The target is a VOC domain-containing protein: MIVAGVVLDSPDASELAAFYQRLLGWNVVQDEPDWVKLENPAGGPGLSFQTESRYQRPVWPAGPGDPQMSVHLDIHVTDLDQAGLHAEKAGATKADFQPQEDVRVYLDPAGHPFCLFL

The starting binder is a 69-residue minibinder: RRRYERVDRDDVDRLPPELLAAVRRAEAEAERQGWTLDYQTVFFIPDARGRPMVLLWKGRLNYFALRIN

Folding the sequences together gives this model.
């Protein structure tokens, strides 16, 4: 068995896929009205984006009753400041809550939290 | 101006009584829900509506949160 990819839900698959194209520089290999897949150039799992009509934006940090994230991406970088500026230019929002010095938490345009780490 | 306060777990017993009670309630509820109390840090942070929460933080986005009131 091989993990072919991770799928992220969004209100707009094309919009979210375009963000990750800008962030990661990965190529689109599937492009359908409600589905986009980016190929991992290193040969590992790809990223796919699926339109969910009932999508609820996650809350970070989530309290009781909030829509909680259930998965997040960890993205290895060599310079947190430079990568953070790149992520913001791509369309990410830096989270107000930053609990760790060697990790920075961002939100993608659909509200998925993700981490940049050294 | 910070939107949250950080307290290392080793310092929790030095908190004012009201904040210590909030931590103890969060621990009790976390255990009731099957969350293991191997956290390293406590945060006091507003939720999305500005209501105060306590977070028991294990790192790498692993936490338990409870509203303080």
């Amino acid at each position: 068995m091989i993990v072919a990819g991770v799928v992220l839900d969004s209100p707009d698959a094309s919009e979210l896929a375009a963000f990750y194209q800008r962030l990661l520089g990965w190529n689109v290999v599937q492009d359908e009205p409600d589905w986009v897949k980016l190929e991992n150039p290193a040969g590992g799992p790809g990223l796919s984006f699926q339109t969910e009509s009932r999508y609820q934006r996650p809350v970070w940090p989530a309290g009781p009753g909030d829509p909680q994230m259930s998965v997040h991406l960890d993205i290895h970088v060599t310079d947190l400041d430079q990568a953070g500026l790149h992520a913001e230019k791509a369309g990410a929002t830096k989270a107000d809550f930053q609990p760790q010095e060697d990790v920075r938490v961002y939100l993608d345009p659909a509200g998925h939290p993700f981490c940049l780490f050294l | 101006r910070r939107r949250y306060e950080r307290v290392d777990r080793d310092d929790v017993d030095r908190l004012p009584p009201e904040l210590l009670a909030a931590v103890r309630r969060a621990e009790a509820e976390a255990e009731r829900q099957g969350w293991t109390l191997d956290y390293q840090t406590v945060f006091f942070i507003p939720d999305a509506r500005g209501r105060p929460m306590v977070l028991l933080w294990k790192g790498r986005l692993n936490y338990f949160a409870l509203r303080i009131n």

The site includes two target loops, one carrying Trp60 and Pro61, the other Phe97 and Pro99. The binder covers them with strand residues Phe43, Ile45, Leu55, Trp57 and Tyr63, while its loop residue Leu61 reaches toward target His72 and Cys115.

All structures and outcomes here are computed, and none has been checked by experiment. Each trial mutates the baseline, the best design so far.

## Trial 1: R3N/F43M

Would R3N/F43M give a better binder? No, the prediction is a worse one. In the baseline, binder loop residue Arg3 forms a salt bridge with target Asp96, and binder Phe43 rests against target Phe97 and Pro99. The mutations remove both the charge and the ring, but the variant cannot be placed reliably, so its contacts are unknown.

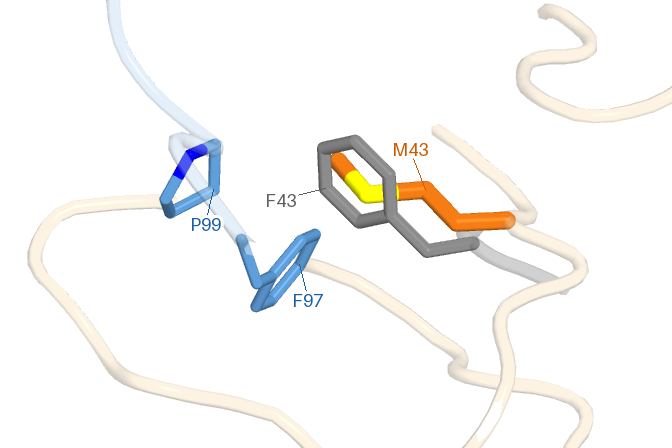
F43M beside target Phe97 and Pro99, with the old side chain gray, the new one orange and target residues blue. These views use one predicted model apiece and draw its polar contacts as dashes; some don't hold up in repeat predictions, and the text doesn't count them.

## Trial 2: R3E/F43M

Does R3E/F43M compromise binding? Yes, predicted binding is weaker. Binder position 43 again loses its ring, and glutamate puts a negative charge where arginine paired with target Asp96. Repulsion is plausible, though there is no dependable pose to show it.

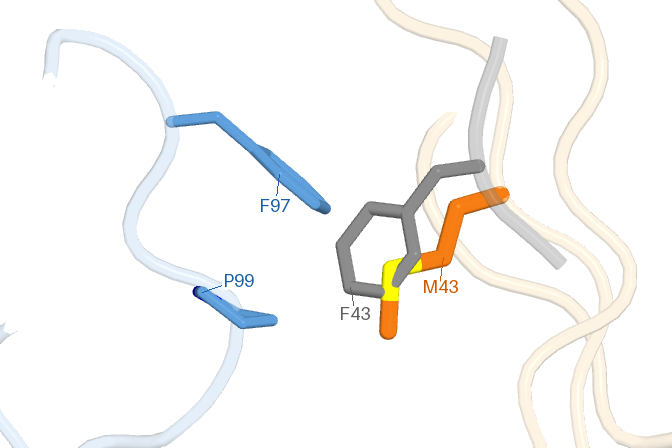
F43M with target Phe97 and Pro99.

## Trial 3: R3V/L55F/R67L

Does binding rise after R3V/L55F/R67L? No, it is predicted to fall. Valine cannot keep the salt bridge to target Asp96, and phenylalanine may crowd the spot where binder Leu55 meets target Pro61 and Phe97. Binder strand residue Arg67 only grazes target Pro64. With the new pose uncertain, any of the three could be responsible.

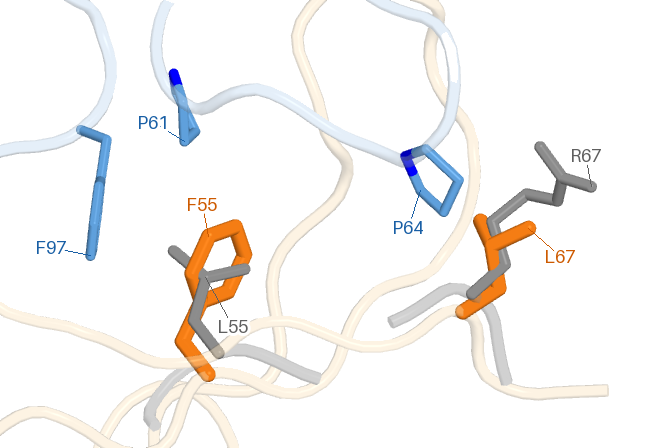
L55F and R67L with target Pro61, Pro64 and Phe97.

## Trial 4: G59R/A65P

Does G59R/A65P hurt or help? It helps predicted binding greatly and becomes the baseline. Binder Ala65, on the fourth strand, only skims the target loop, whereas proline settles against target Gly63 and Pro64. Its rigid ring may suit that shallow surface. Binder Arg59, on the third strand, merely brushes target Gln100, as glycine did.

Elsewhere, binder Leu61 gains target Val105 and binder Arg67 hydrogen-bonds to the backbone of target Pro64, while binder Trp57 loses target Trp60 and Phe97. The trial does not separate the two mutations' effects.

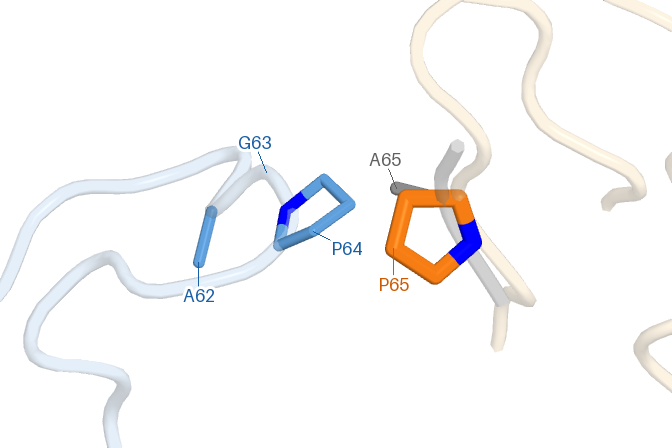
A65P with target Ala62, Gly63 and Pro64.

## Trial 5: I45M/L61F/Y63M

Would I45M/L61F/Y63M make a better binder? Yes, it is predicted to, and all three mutations carry forward. Binder Met45 reaches target Pro61 as well as Phe97. Binder Phe61 trades target Met69 for Pro113 while keeping Trp60, His72, Val105 and Cys115, a largely nonpolar pocket that plausibly suits a ring.

Binder Met63 lies against target Trp60 and Phe97, giving up tyrosine's contact with Pro61 and hydrogen bond to the Ala62 backbone. Binder Arg67 loses its hydrogen bond too, so better nonpolar fit may outweigh the polar losses.

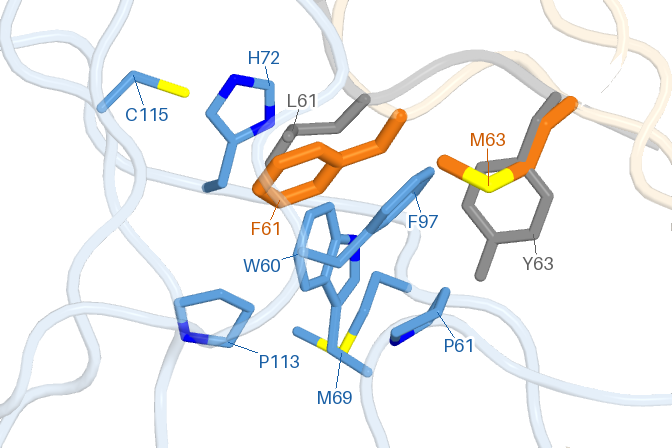
L61F and Y63M with target Trp60, Pro61, Met69, His72, Phe97, Pro113 and Cys115.

## Trial 6: L55W/R60L/M63W

Is binding compromised by L55W/R60L/M63W? Yes, severely, according to the prediction. Binder loop residue Arg60 forms a salt bridge with target Asp74, which leucine exchanges for wider nonpolar contact. Both new tryptophans touch the target loop around Pro61 and Ala62, but neither keeps its predecessor's contact with target Phe97. Binder Phe61 also loses target Val105. The added bulk apparently cannot repay these losses.

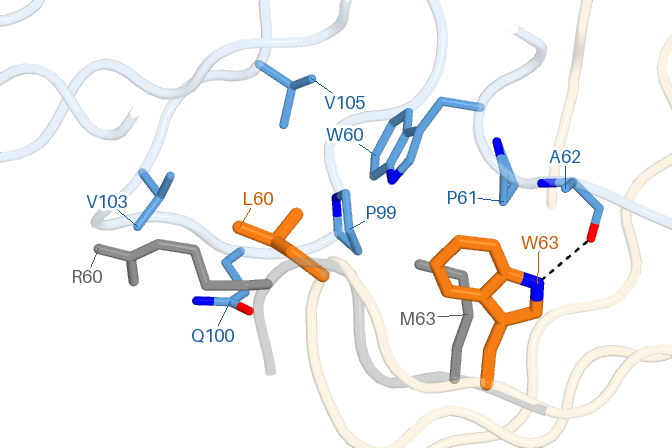
R60L and M63W with target Trp60, Pro61, Ala62, Pro99, Gln100, Val103 and Val105.

## Trial 7: F43Y/R49M/F61Y

Does F43Y/R49M/F61Y raise binding? No, predicted binding falls sharply, and no trustworthy pose emerges. Binder loop residue Arg49 gives up the charge that pairs with target Asp66. The tyrosines add hydroxyls at two mostly nonpolar contacts, which could be costly if they are buried without partners.

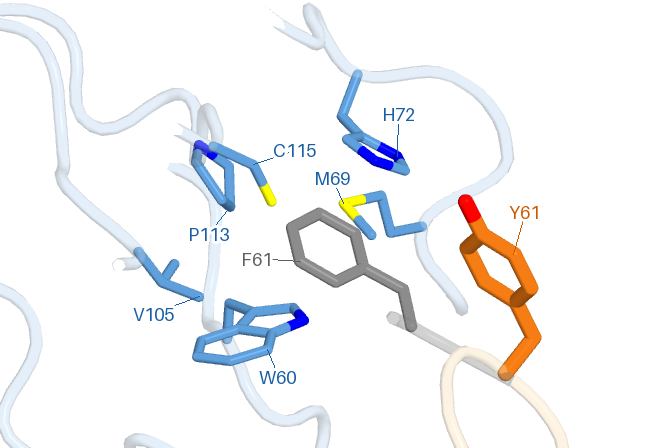
F61Y with target Trp60, Met69, His72, Val105, Pro113 and Cys115.

## Trial 8: R60L/F61L/P65V

Does R60L/F61L/P65V help or hurt? It hurts predicted binding. Binder Leu60 keeps its backbone hydrogen bond to target Gln100 but cannot pair with Asp74. Binder Leu61 swaps target Pro113 for Met69, and binder Val65 only skims the target loop that proline rested on. Each change could contribute.

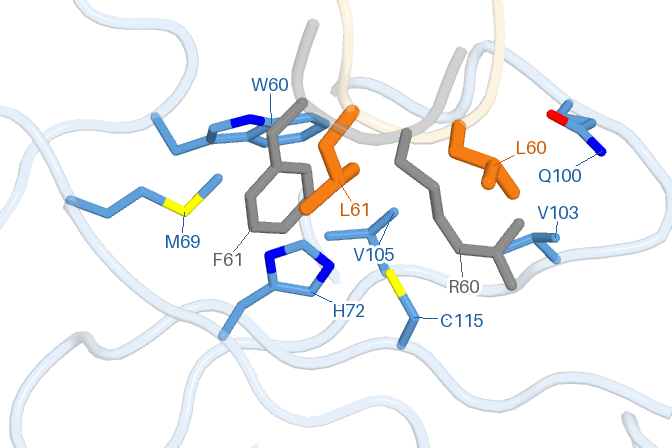
F61L and R60L with target Trp60, Met69, His72, Gln100, Val103, Val105 and Cys115.

## Trial 9: F43G/R60S

Would F43G/R60S improve on the baseline? No, it is modelled as a far worse binder. Glycine at binder position 43 has no side chain to offer target Phe97 and Pro99. Binder Ser60 hydrogen-bonds with target Trp60 and Gln100 and touches Pro99, but loses Asp74 and Val103, probably for lack of charge and reach.

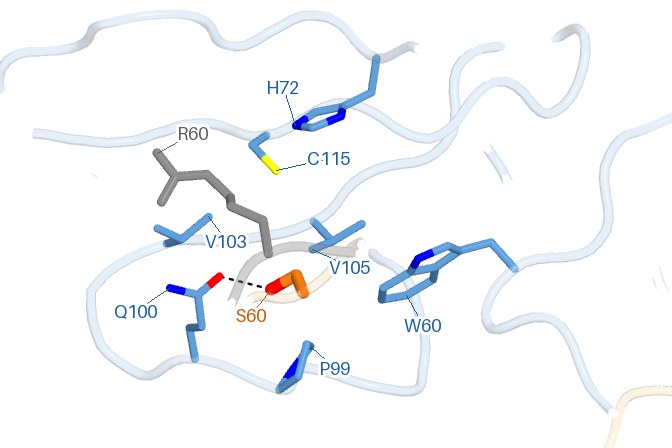
R60S with target Trp60, His72, Pro99, Gln100, Val103, Val105 and Cys115.

## Trial 10: L66A

Does L66A compromise binding? No, it strengthens predicted binding and joins the baseline. Binder position 66, on the fourth strand, hardly meets target Pro64 with either side chain. Its neighbors gain, however: binder Pro65 adds target Ala62, and binder Arg67 now leans on target Pro64. A smaller residue may let this strand settle closer to the target loop.

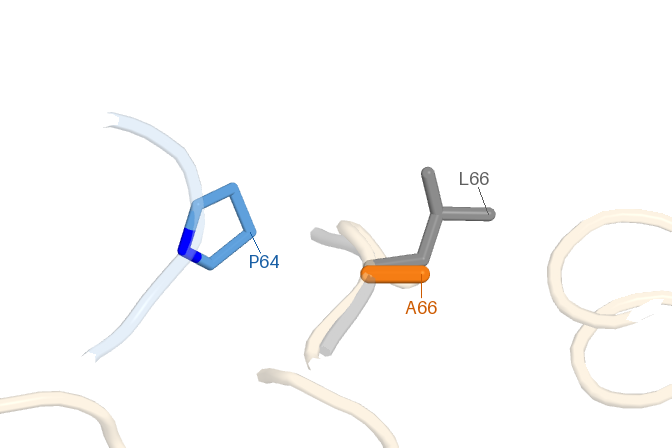
L66A with target Pro64.

## Trial 11: F43M/R60E

Does binding increase with F43M/R60E? No, computed binding drops steeply. Binder position 43 loses the ring that covers target Phe97 and Pro99, and position 60 takes the same charge as its former partner, target Asp74. Repulsion is a reasonable guess, but the variant's placement is too uncertain to tell.

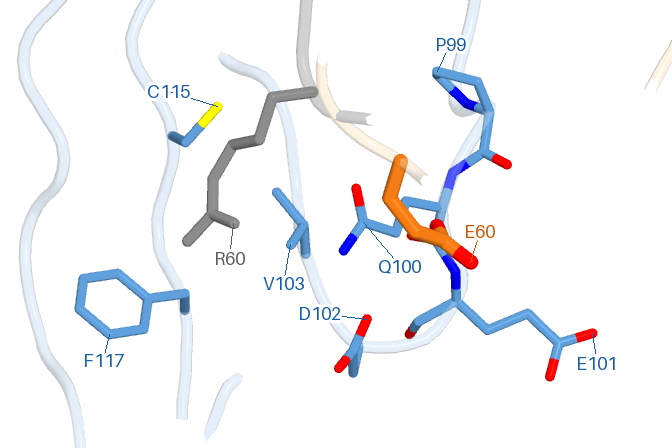
R60E laid onto the baseline's pose, with target Pro99 through Val103, Cys115 and Phe117.

## Trial 12: W57K

Is W57K a help or a hindrance? It hinders predicted binding. Binder Trp57 lies across target Pro99 and Gln100, and lysine keeps only Pro99. Binder Arg60 also loses its salt bridge to target Asp74, while binder Phe61 trades target Pro113 for Pro99. The broad indole ring may therefore brace the neighboring binder loop.

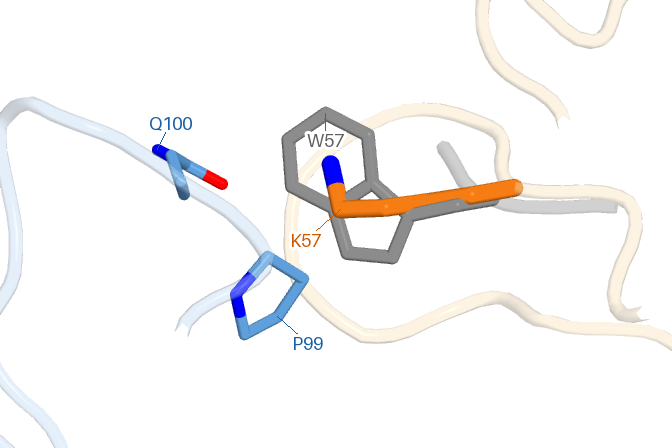
W57K with target Pro99 and Gln100.

## Trial 13: W57M/F61L/P65A

Would W57M/F61L/P65A yield a better binder? No, a much worse one is predicted. Binder Met57 loses target Gln100, and binder Ala65 loses target Ala62. Binder Leu61 gives up target His72 and Pro113 while picking up Pro99. The backbone hydrogen bond from binder Arg60 to target Gln100 also disappears, suggesting that the smaller side chains together loosen the fit.

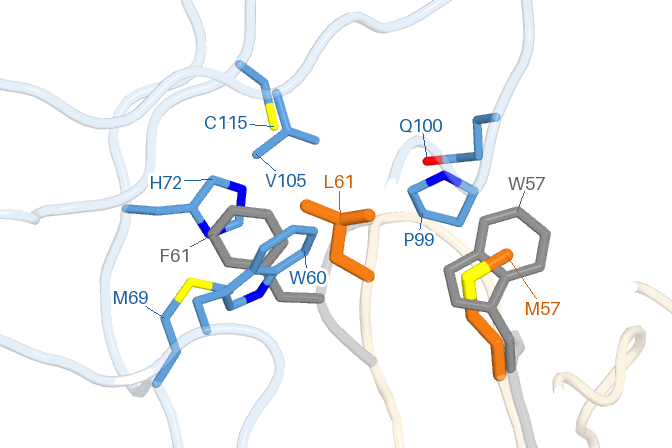
F61L and W57M with target Trp60, Met69, His72, Pro99, Gln100, Val105 and Cys115.

## Trial 14: A66S

Does A66S weaken binding? Yes, in the prediction it does. Binder Ser66 has the same glancing contact with target Pro64 as alanine, and binder Phe61 loses target Met69, which it touches in the current baseline. The hydroxyl may shift the strand, but the contacts explain little.

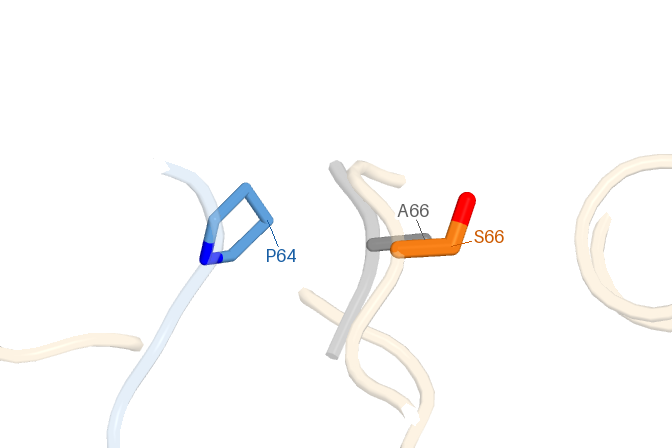
A66S with target Pro64.

## Trial 15: F43M/R59S/A66I

Does binding go up after F43M/R59S/A66I? No, it is predicted to fall a long way, with no reliable pose. The binder loses its ring against target Phe97 and Pro99. Binder positions 59 and 66 scarcely reach the target in the baseline, so any harm from serine or the bulkier isoleucine may be indirect.

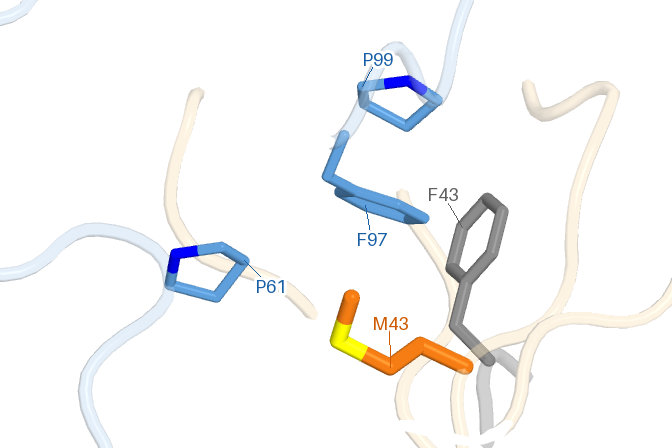
F43M with target Pro61, Phe97 and Pro99.

## Trial 16: R59V

Does R59V hurt or help? It hurts predicted binding badly, leaving the binder's placement unresolved. Binder Arg59 only brushes target Gln100, so direct contact does not explain this. Perhaps beta-branched valine disfavors a backbone shape, open to both glycine and arginine, that leads into the binder's Arg60 and Phe61 loop.

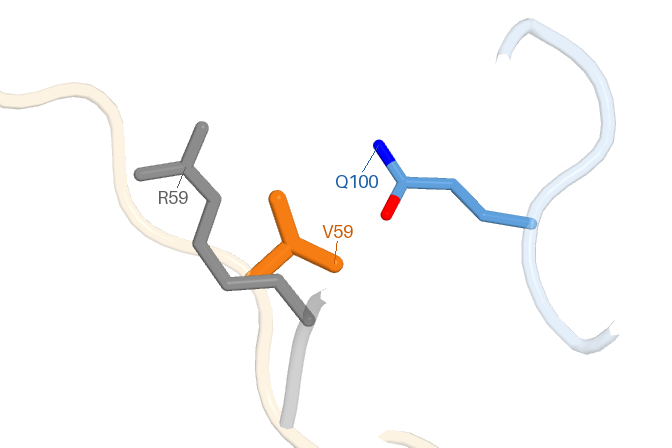
R59V laid onto the baseline's pose, with target Gln100.

## What this target wants

The best design comes from trial 10. It carries I45M/G59R/L61F/Y63M/A65P/L66A, has a confidently modelled interface and is predicted to bind far better than the start.

Its sequence is: RRRYERVDRDDVDRLPPELLAAVRRAEAEAERQGWTLDYQTVFFMPDARGRPMVLLWKRRFNMFPARIN

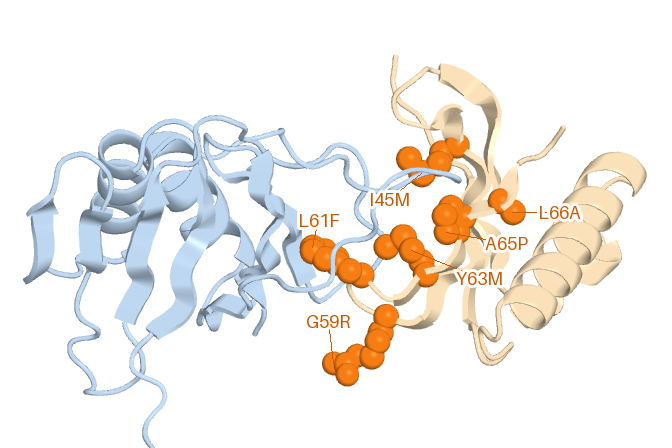
The final complex, with the target pale blue, the binder pale orange and side chains that differ from the start as orange spheres.

The predictions favor a nonpolar binder face over target Trp60, Pro61, Phe97 and Pro99, with aromatic rings at binder positions 43 and 57 and flexible aliphatic chains at Met45, Leu55 and Met63. They favor binder Phe61 in the pocket by target His72 and Cys115, and binder Pro65 against target Ala62 through Pro64. Positive charges at binder Arg60 and Arg49 pair with target Asp74 and Asp66, while binder Tyr4 and Arg6, never varied, hydrogen-bond to the target backbone.

Most of these preferences come from grouped mutations. The isolated ones are tryptophan over lysine at binder position 57, arginine over valine at 59, and alanine over leucine or serine at 66, the last two despite very little target contact. The predictions disfavor combinations that replace binder Phe43, remove the charge at 60, put leucine or tyrosine in place of Phe61, or bring a large ring to 55.